# Designing a minibinder for glycine cleavage system protein H

The target is bacterial glycine cleavage system protein H.

Target sequence: MNPDRLVFPDDLYYDQKHGWASIDNNVVTQGLTDFGQFIAGNIIFIELPIIGKEMIQGKNLLSIESGKWVGRLPAIISGKIIAINEDLRRKPSLINESPYKKGWFVKMEISNQQEILKLMGSGTDLLNDFIKIEIERYKNIFE

Starting binder: MEELEEVIAAGYELLERLERKGAPPEILRNRYSFLNDVEEDPDDIDPRFLRSLGRRLVRRYFRDSDEYRELMEMFRQ

The predicted pose of the binder on its target:
């Protein structure tokens, strides 16, 4: 698979664990990137957090499982869980099929806006350099 | 707390059996790493998730094995 096909939409923020954040006012929506879902493989299960839980940037948000991988993903920003994507309980493969639309994980009310400065913005050299490193790291998957 | 420790121990036992069965090294590496991370920082992980994770591995690698019933029982509840 050609990694140039992987999509990183404009107007999003990214962390180093292949998370994306869409920020609208004081609300963040978090999910897994096109790159992240591709390297993880077909997602078969997700353990979503409880609405109302207070999250800290970089600390465990949730667990996901594919056939070849299981992992915990960190909260991309500190905030309170105000919504979870219940469709993922019944169809976790939405994460693969629609990572930026139907495959979102949670929405959080941001508690520390300054933490956005720790994320990689769309179109930045920082994000581009991160992507290049990750392509090399996972090169055997892209063949 | 005792329940989580029991599920983690069952997890390590399952991974040792997967290793003897010749499971791919990248799967073993990931699963050992995940279990180690949970053991060191349990956070509020649900033991029921860990049990379901174990059962899915057993079904994938041991379905036609003499060990199947025993392994499924280890992750029951």
């Amino acid at each position: 698979m050609n990694p140039d096909r992987l999509v990183f939409p404009d107007d999003l923020y990214y962390d180093q664990k292949h998370g994306w954040a869409s920020i609208d006012n004081n609300v963040v929506t978090q999910g897994l990137t096109d790159f992240g879902q591709f390297i993880a493989g077909n997602i078969i299960f997700i353990e979503l957090p409880i609405i109302g839980k207070e999250m800290i940037q970089g600390k465990n948000l949730l667990s996901i499982e594919s056939g070849k991988w299981v992992g915990r993903l960190p909260a991309i920003i500190s905030g309170k869980i105000i919504a979870i994507n219940e469709d993922l309980r019944r169809k976790p493969s939405l994460i693969n099929e629609s990572p930026y639309k139907k495959g979102w994980f949670v929405k959080m009310e941001i508690s520390n806006q300054q933490e956005i400065l720790k994320l990689m913005g769309s179109g930045t050299d920082l994000l581009n350099d991160f992507i290049k490193i990750e392509i090399e790291r996972y090169k055997n998957i892209f063949e | 707390m005792e329940e989580l420790e029991e599920v983690i121990a069952a997890g390590y036992e399952l991974l040792e059996r997967l290793e003897r069965k010749g499971a791919p090294p990248e799967i073993l590496r990931n699963r050992y790493s995940f279990l180690n991370d949970v053991e060191e920082d349990p956070d509020d992980i649900d033991p029921r998730f860990l049990r379901s994770l174990g059962r899915r591995l057993v079904r994938r690698y041991f379905r036609d094995s003499d060990e199947y019933r025993e392994l499924m029982e280890m992750f029951r509840q």

All structures and binding changes here are predicted by a computational model rather than measured.

## The helices near target Val70

Is the L53P+R60Q variant likely to gain or lose affinity relative to the starting design?

Prediction: Likely to lose a great deal. In the binder's third helix, Leu53 rests against target Glu65 and Val70, while Arg60 hydrogen-bonds to the backbone of target Gly67. The variant cannot be placed reliably on the target. Proline may disrupt the helix, although the replacements are not tested separately.

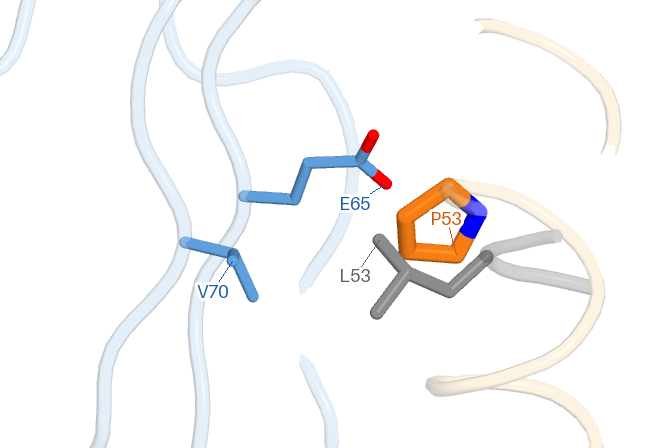
L53P beside target Glu65 and Val70, with the old side chain gray, the new one orange and target residues blue. The close-ups each come from a single predicted structure, whose polar contacts are dashed; a bond that most other predictions lack is treated as absent in the text.

Is R31A+P42Y a gain or a loss for binding, in your view?

Prediction: Seemingly a large loss. Arg31, in the binder's second helix, lies against target Val70, and binder loop residue Pro42 grazes target Arg72. No dependable arrangement emerges for the variant. Shortening the arginine or losing proline's rigidity could be responsible.

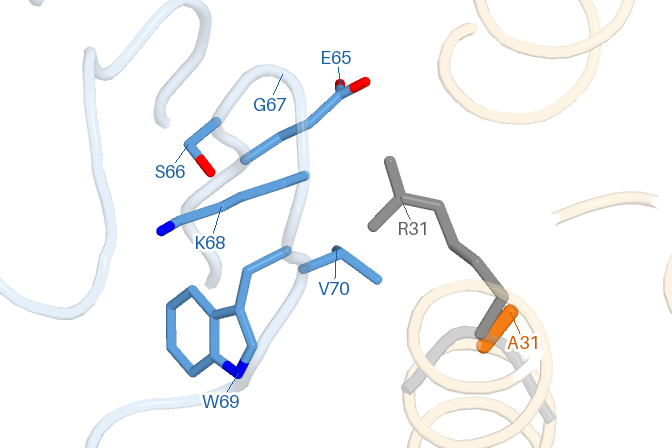
R31A beside the target stretch from Glu65 to Val70.

Is I27W harmful or helpful to the complex?

Prediction: Very harmful. Binder Ile27, in the second helix, only brushes target Lys68, and tryptophan adds just a glancing contact with target Gly67. Meanwhile, binder Leu53, Arg56 and Arg60 lose contacts, suggesting that the bulky ring shifts how the third helix sits.

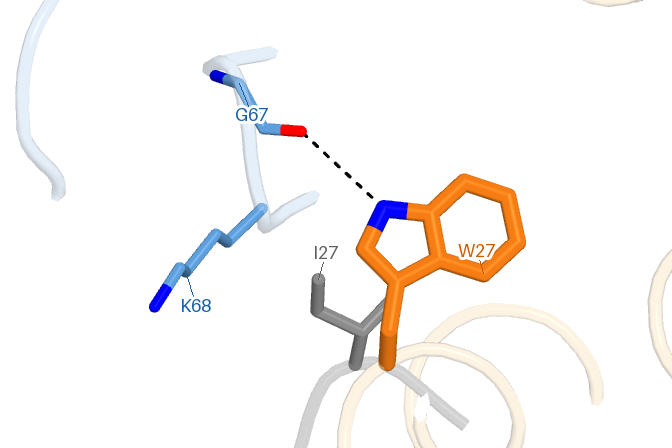
I27W near target Gly67 and Lys68.

## The loop facing target Glu47 and Arg72

Is the D46S variant likely to gain or lose affinity?

Prediction: Likely to gain affinity. Binder loop residue Asp46 holds a negative charge near target Glu47. Serine hydrogen-bonds to that glutamate, plausibly turning repulsion into attraction. Nearby, binder Asp44 switches its salt bridge from target Lys53 to Arg72, which binder Ile45 now also touches. This becomes the best design so far, the basis for further replacements and comparisons.

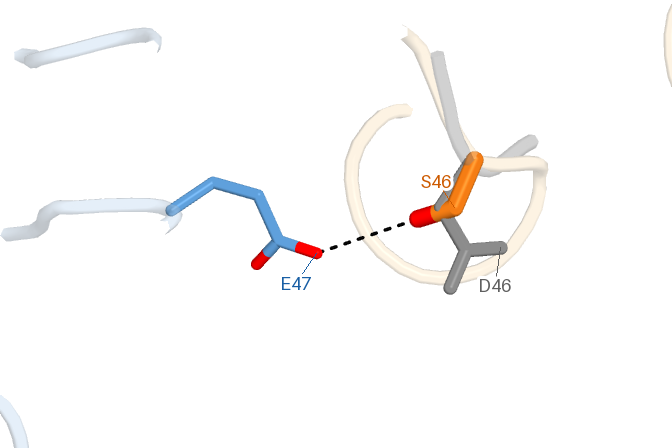
D46S beside target Glu47.

Would you call E26D+I45T a gain or a loss for binding?

Prediction: Seemingly a wash. Binder position 26, in the second helix, makes no lasting contact either way. In the loop, Thr45 exchanges isoleucine's packing against target Arg72 for a hydrogen bond, while binder Asp44 loses its salt bridge there. These effects may cancel, and neither replacement is kept.

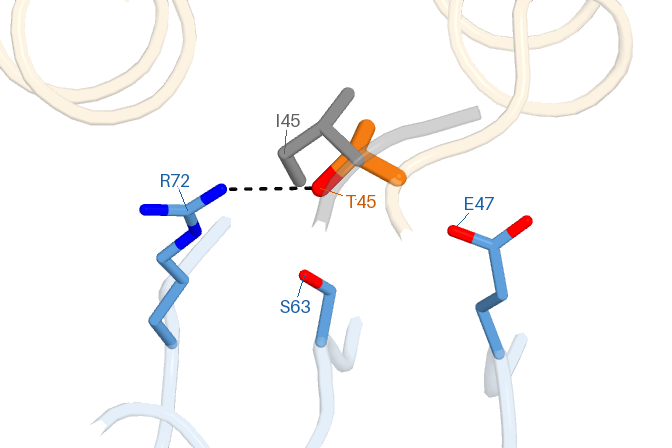
I45T among target Glu47, Ser63 and Arg72.

## Contacts across the target's strands

Does N30P+R31H harm or help the complex?

Prediction: It harms it greatly. Both second-helix positions still touch their target partners, Trp69 and Val70. However, proline loses Asn30's hydrogen bond to the target Val70 backbone, and histidine loses the salt bridge that Arg31 makes with target Glu65 in the best design so far. Proline may also distort the helix.

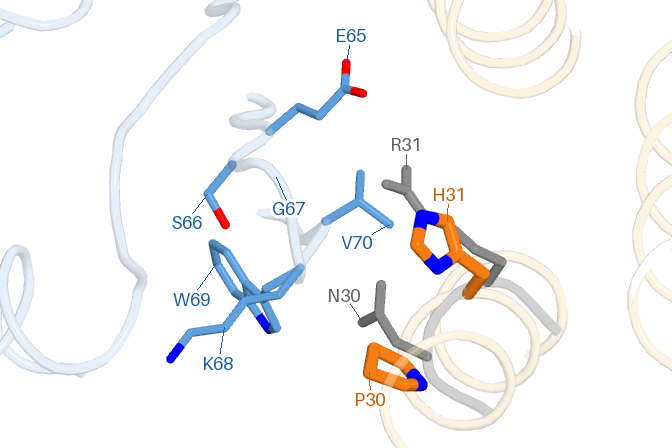
N30P+R31H beside target Glu65, Trp69 and Val70.

Would you expect R48I+F49L to gain or lose affinity?

Prediction: Likely to lose heavily. In the binder's third helix, isoleucine gives up Arg48's salt bridge with target Glu47, though it also removes a like charge near target Arg89. Leucine keeps Phe49's contacts with target Phe45 and Glu47 but misses Ser63. Either replacement could account for the drop.

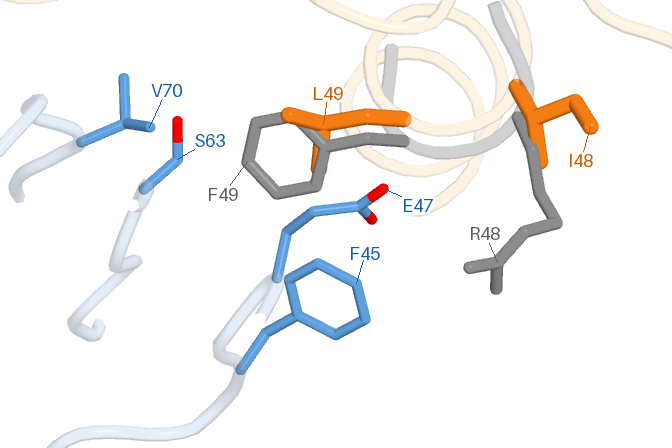
R48I+F49L facing target Phe45, Glu47, Ser63 and Val70.

Is R31K+D41I a gain or a loss for binding?

Prediction: Seemingly a severe loss. Binder Arg31 engages target Glu65 and Val70, and binder loop residue Asp41 hydrogen-bonds through its backbone to target Arg72. The variant retains a positive charge at position 31, but its placement is too uncertain for contacts to explain the result.

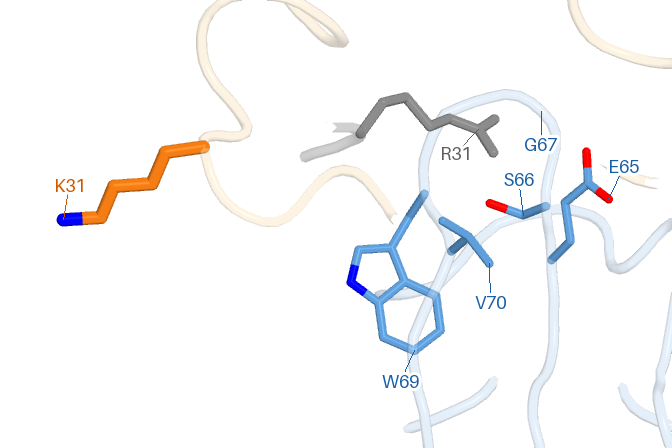
R31K, laid onto the earlier design's pose, near target Glu65 and Val70.

Is F49I harmful or helpful to the complex?

Prediction: Very harmful. Binder Phe49 spans target Phe45, Glu47 and Ser63, whereas isoleucine reaches only Glu47, and the neighboring loop's contacts rearrange. This lone replacement suggests that hydrophobicity is not enough, and that the site suits a broad aromatic ring.

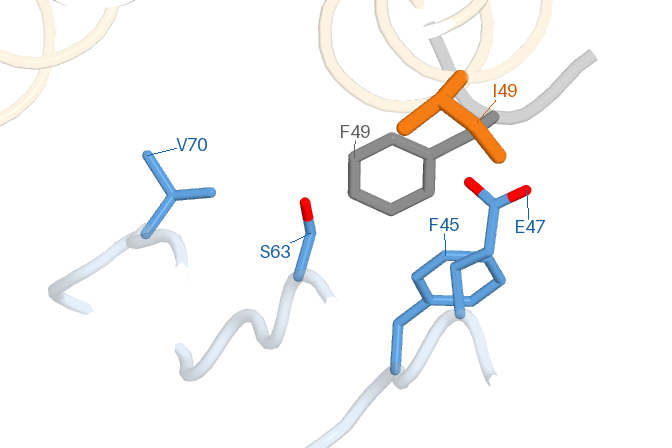
F49I opposite target Phe45, Glu47 and Ser63.

Is the R31L+S46D variant likely to gain or lose affinity?

Prediction: Likely to lose substantially. Binder Leu31 no longer holds target Glu65 or Val70 as arginine does. Restoring binder Asp46 puts a negative charge back beside target Glu47, despite a backbone hydrogen bond to it. Both replacements plausibly contribute.

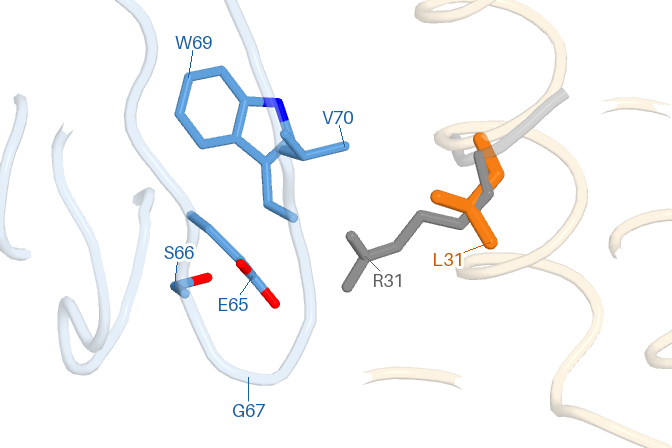
R31L near target Glu65 and Val70.

In your view, is F49N a gain or a loss for binding?

Prediction: Seemingly a large loss. Binder Asn49 touches and hydrogen-bonds to target Glu47 but gives up the ring's contacts with target Phe45 and Ser63. A new polar bond apparently cannot make up for the missing aromatic surface.

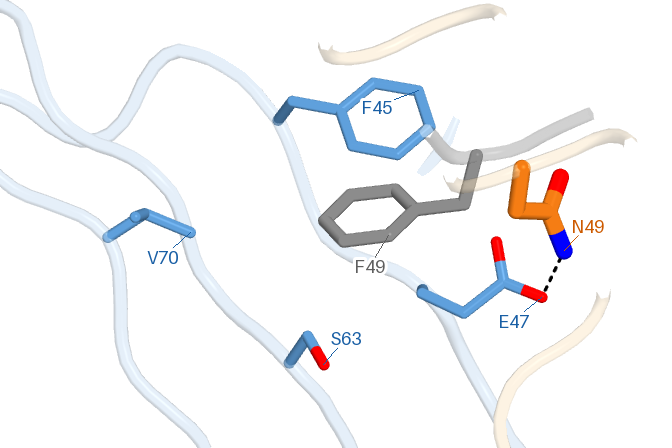
F49N opposite target Phe45, Glu47 and Ser63.

## The binder's loop and its flanking helices

Does D44N+R60L harm or help the complex?

Prediction: Neither; it is roughly neutral. Binder Asn44 trades aspartate's salt bridge with target Arg72 for contacts with target Lys53 and Leu61 and a hydrogen bond to the target Asn60 backbone. Binder Leu60 loses arginine's bond to target Gly67. Gains may offset losses, and the pair is not carried forward.

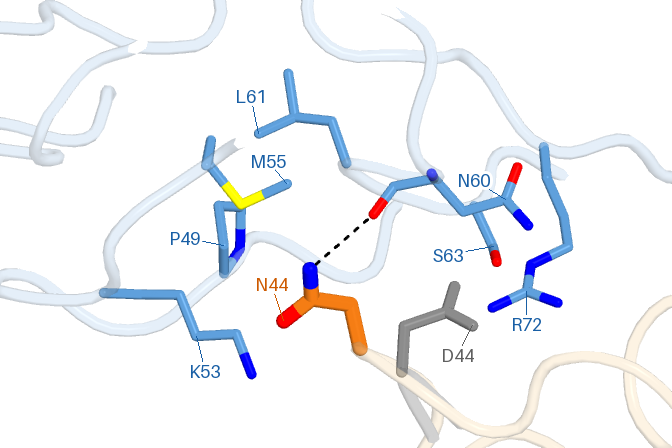
D44N among target Lys53, Asn60, Leu61 and Arg72.

Would you expect R31W to gain or lose affinity?

Prediction: Likely to lose a great deal. Binder Trp31 still lies against target Glu65 and Val70 but cannot form arginine's salt bridge. The previous design loses that bridge without a net penalty, so arginine's long, flexible shape may matter too.

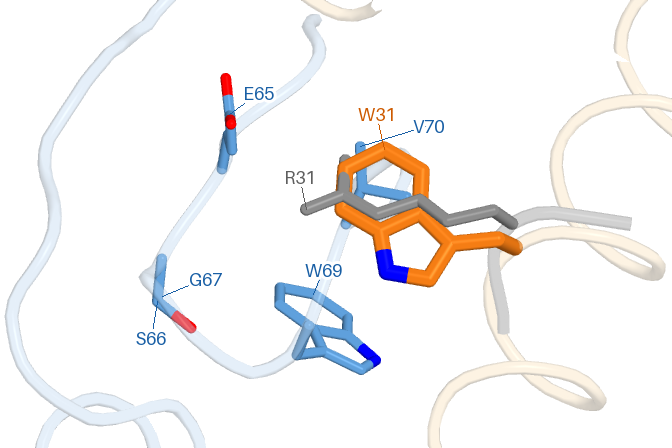
R31W beside target Glu65 and Val70.

Would you call D44Q+I45T a gain or a loss for binding?

Prediction: Seemingly a gain. Binder Gln44 gives up the salt bridge with target Arg72, but nestles against target Lys53, Met55, Asn60 and Leu61, and its backbone hydrogen-bonds to target Ser63. Binder Thr45 replaces isoleucine's packing with hydrogen bonds to target Ser63 and Arg72. Binder Asp43 gains a salt bridge with target Lys53, while binder Arg31 loses its own with target Glu65.

Since E26D+I45T is neutral, glutamine's longer reach may be important, alone or in cooperation with threonine. Both replacements join D46S in the best design so far.

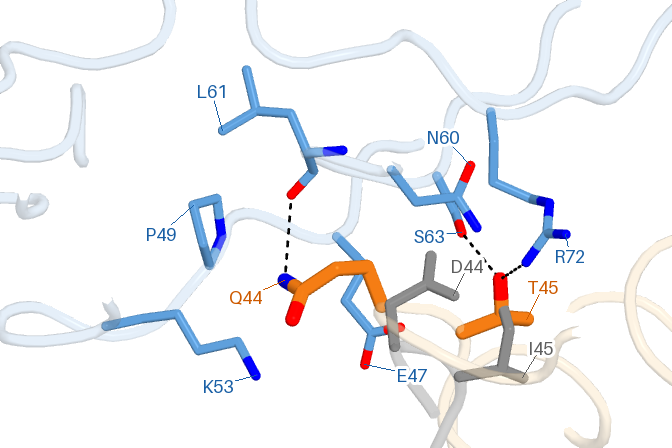
D44Q+I45T among target Lys53, Asn60, Leu61, Ser63 and Arg72.

Is E6R+D43E harmful or helpful to the complex?

Prediction: Harmful. Binder position 6, in the first helix, has no lasting target contact, and binder Glu43 preserves aspartate's bonds to target Lys53, Asn60 and Arg72. However, binder Gln44 and Thr45 lose their hydrogen bonds to target Ser63. The longer acid may nudge the loop, though the charge reversal could also contribute.

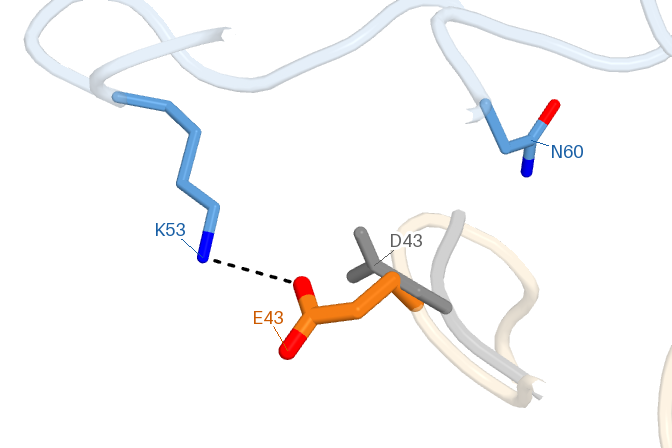
D43E beside target Lys53 and Asn60.

Is the L28V variant likely to gain or lose affinity?

Prediction: Likely neither; affinity probably holds. Neither side chain at this position in the binder's second helix steadily engages the target, which may explain the tolerance. Leucine stays.

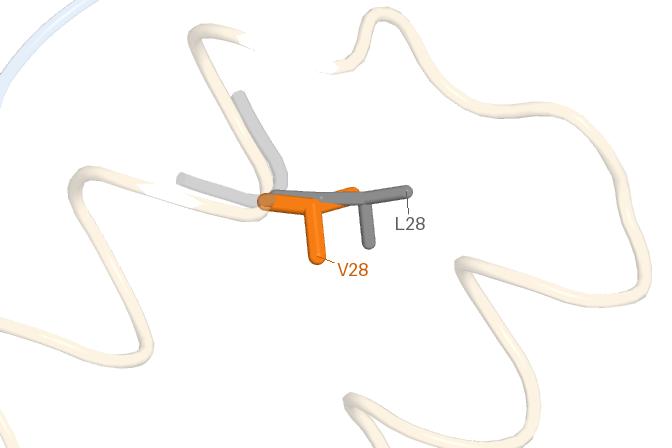
L28V, with no target residue close enough to draw.

Is V58T+D66P a gain or a loss for binding?

Prediction: Seemingly a wash. Binder position 58 lies in the third helix and position 66 in a loop, and neither has a stable target contact before or after. The pair is not kept.

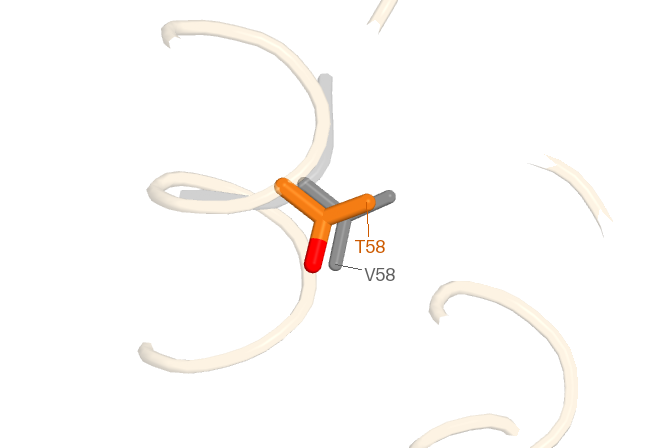
V58T, with no target residue near enough to show.

## What the target wants from a binder

The best design overall carries D44Q+I45T+D46S and is predicted to bind far better than the start, with a confidently modelled interface.

Final binder: MEELEEVIAAGYELLERLERKGAPPEILRNRYSFLNDVEEDPDQTSPRFLRSLGRRLVRRYFRDSDEYRELMEMFRQ

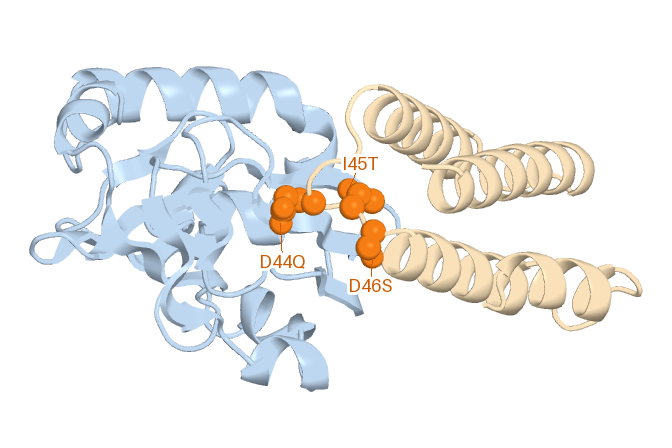
The final complex, with the target pale blue, the binder pale orange and side chains that differ from the start as orange spheres.

The predictions favor uncharged polar side chains at binder loop positions 44 to 46: glutamine reaching target Met55 and Leu61, paired with threonine bonding to target Ser63 and Arg72, and serine beside target Glu47.

On the binder's helices, they favor aromatic Phe49 against target Phe45 and long Arg31 against target Val70, since every design replacing either fares far worse. Binder Asn30, Asp41, Asp43, Arg48 and Leu53 also seem worth keeping, although each is replaced only alongside another residue. Binder Phe34 and Arg56 supply packing and, for the arginine, a salt bridge with target Glu65, but remain untested.

The predictions argue against an acid at binder position 46, tryptophan at position 27 and, more tentatively, proline within the contacting helices.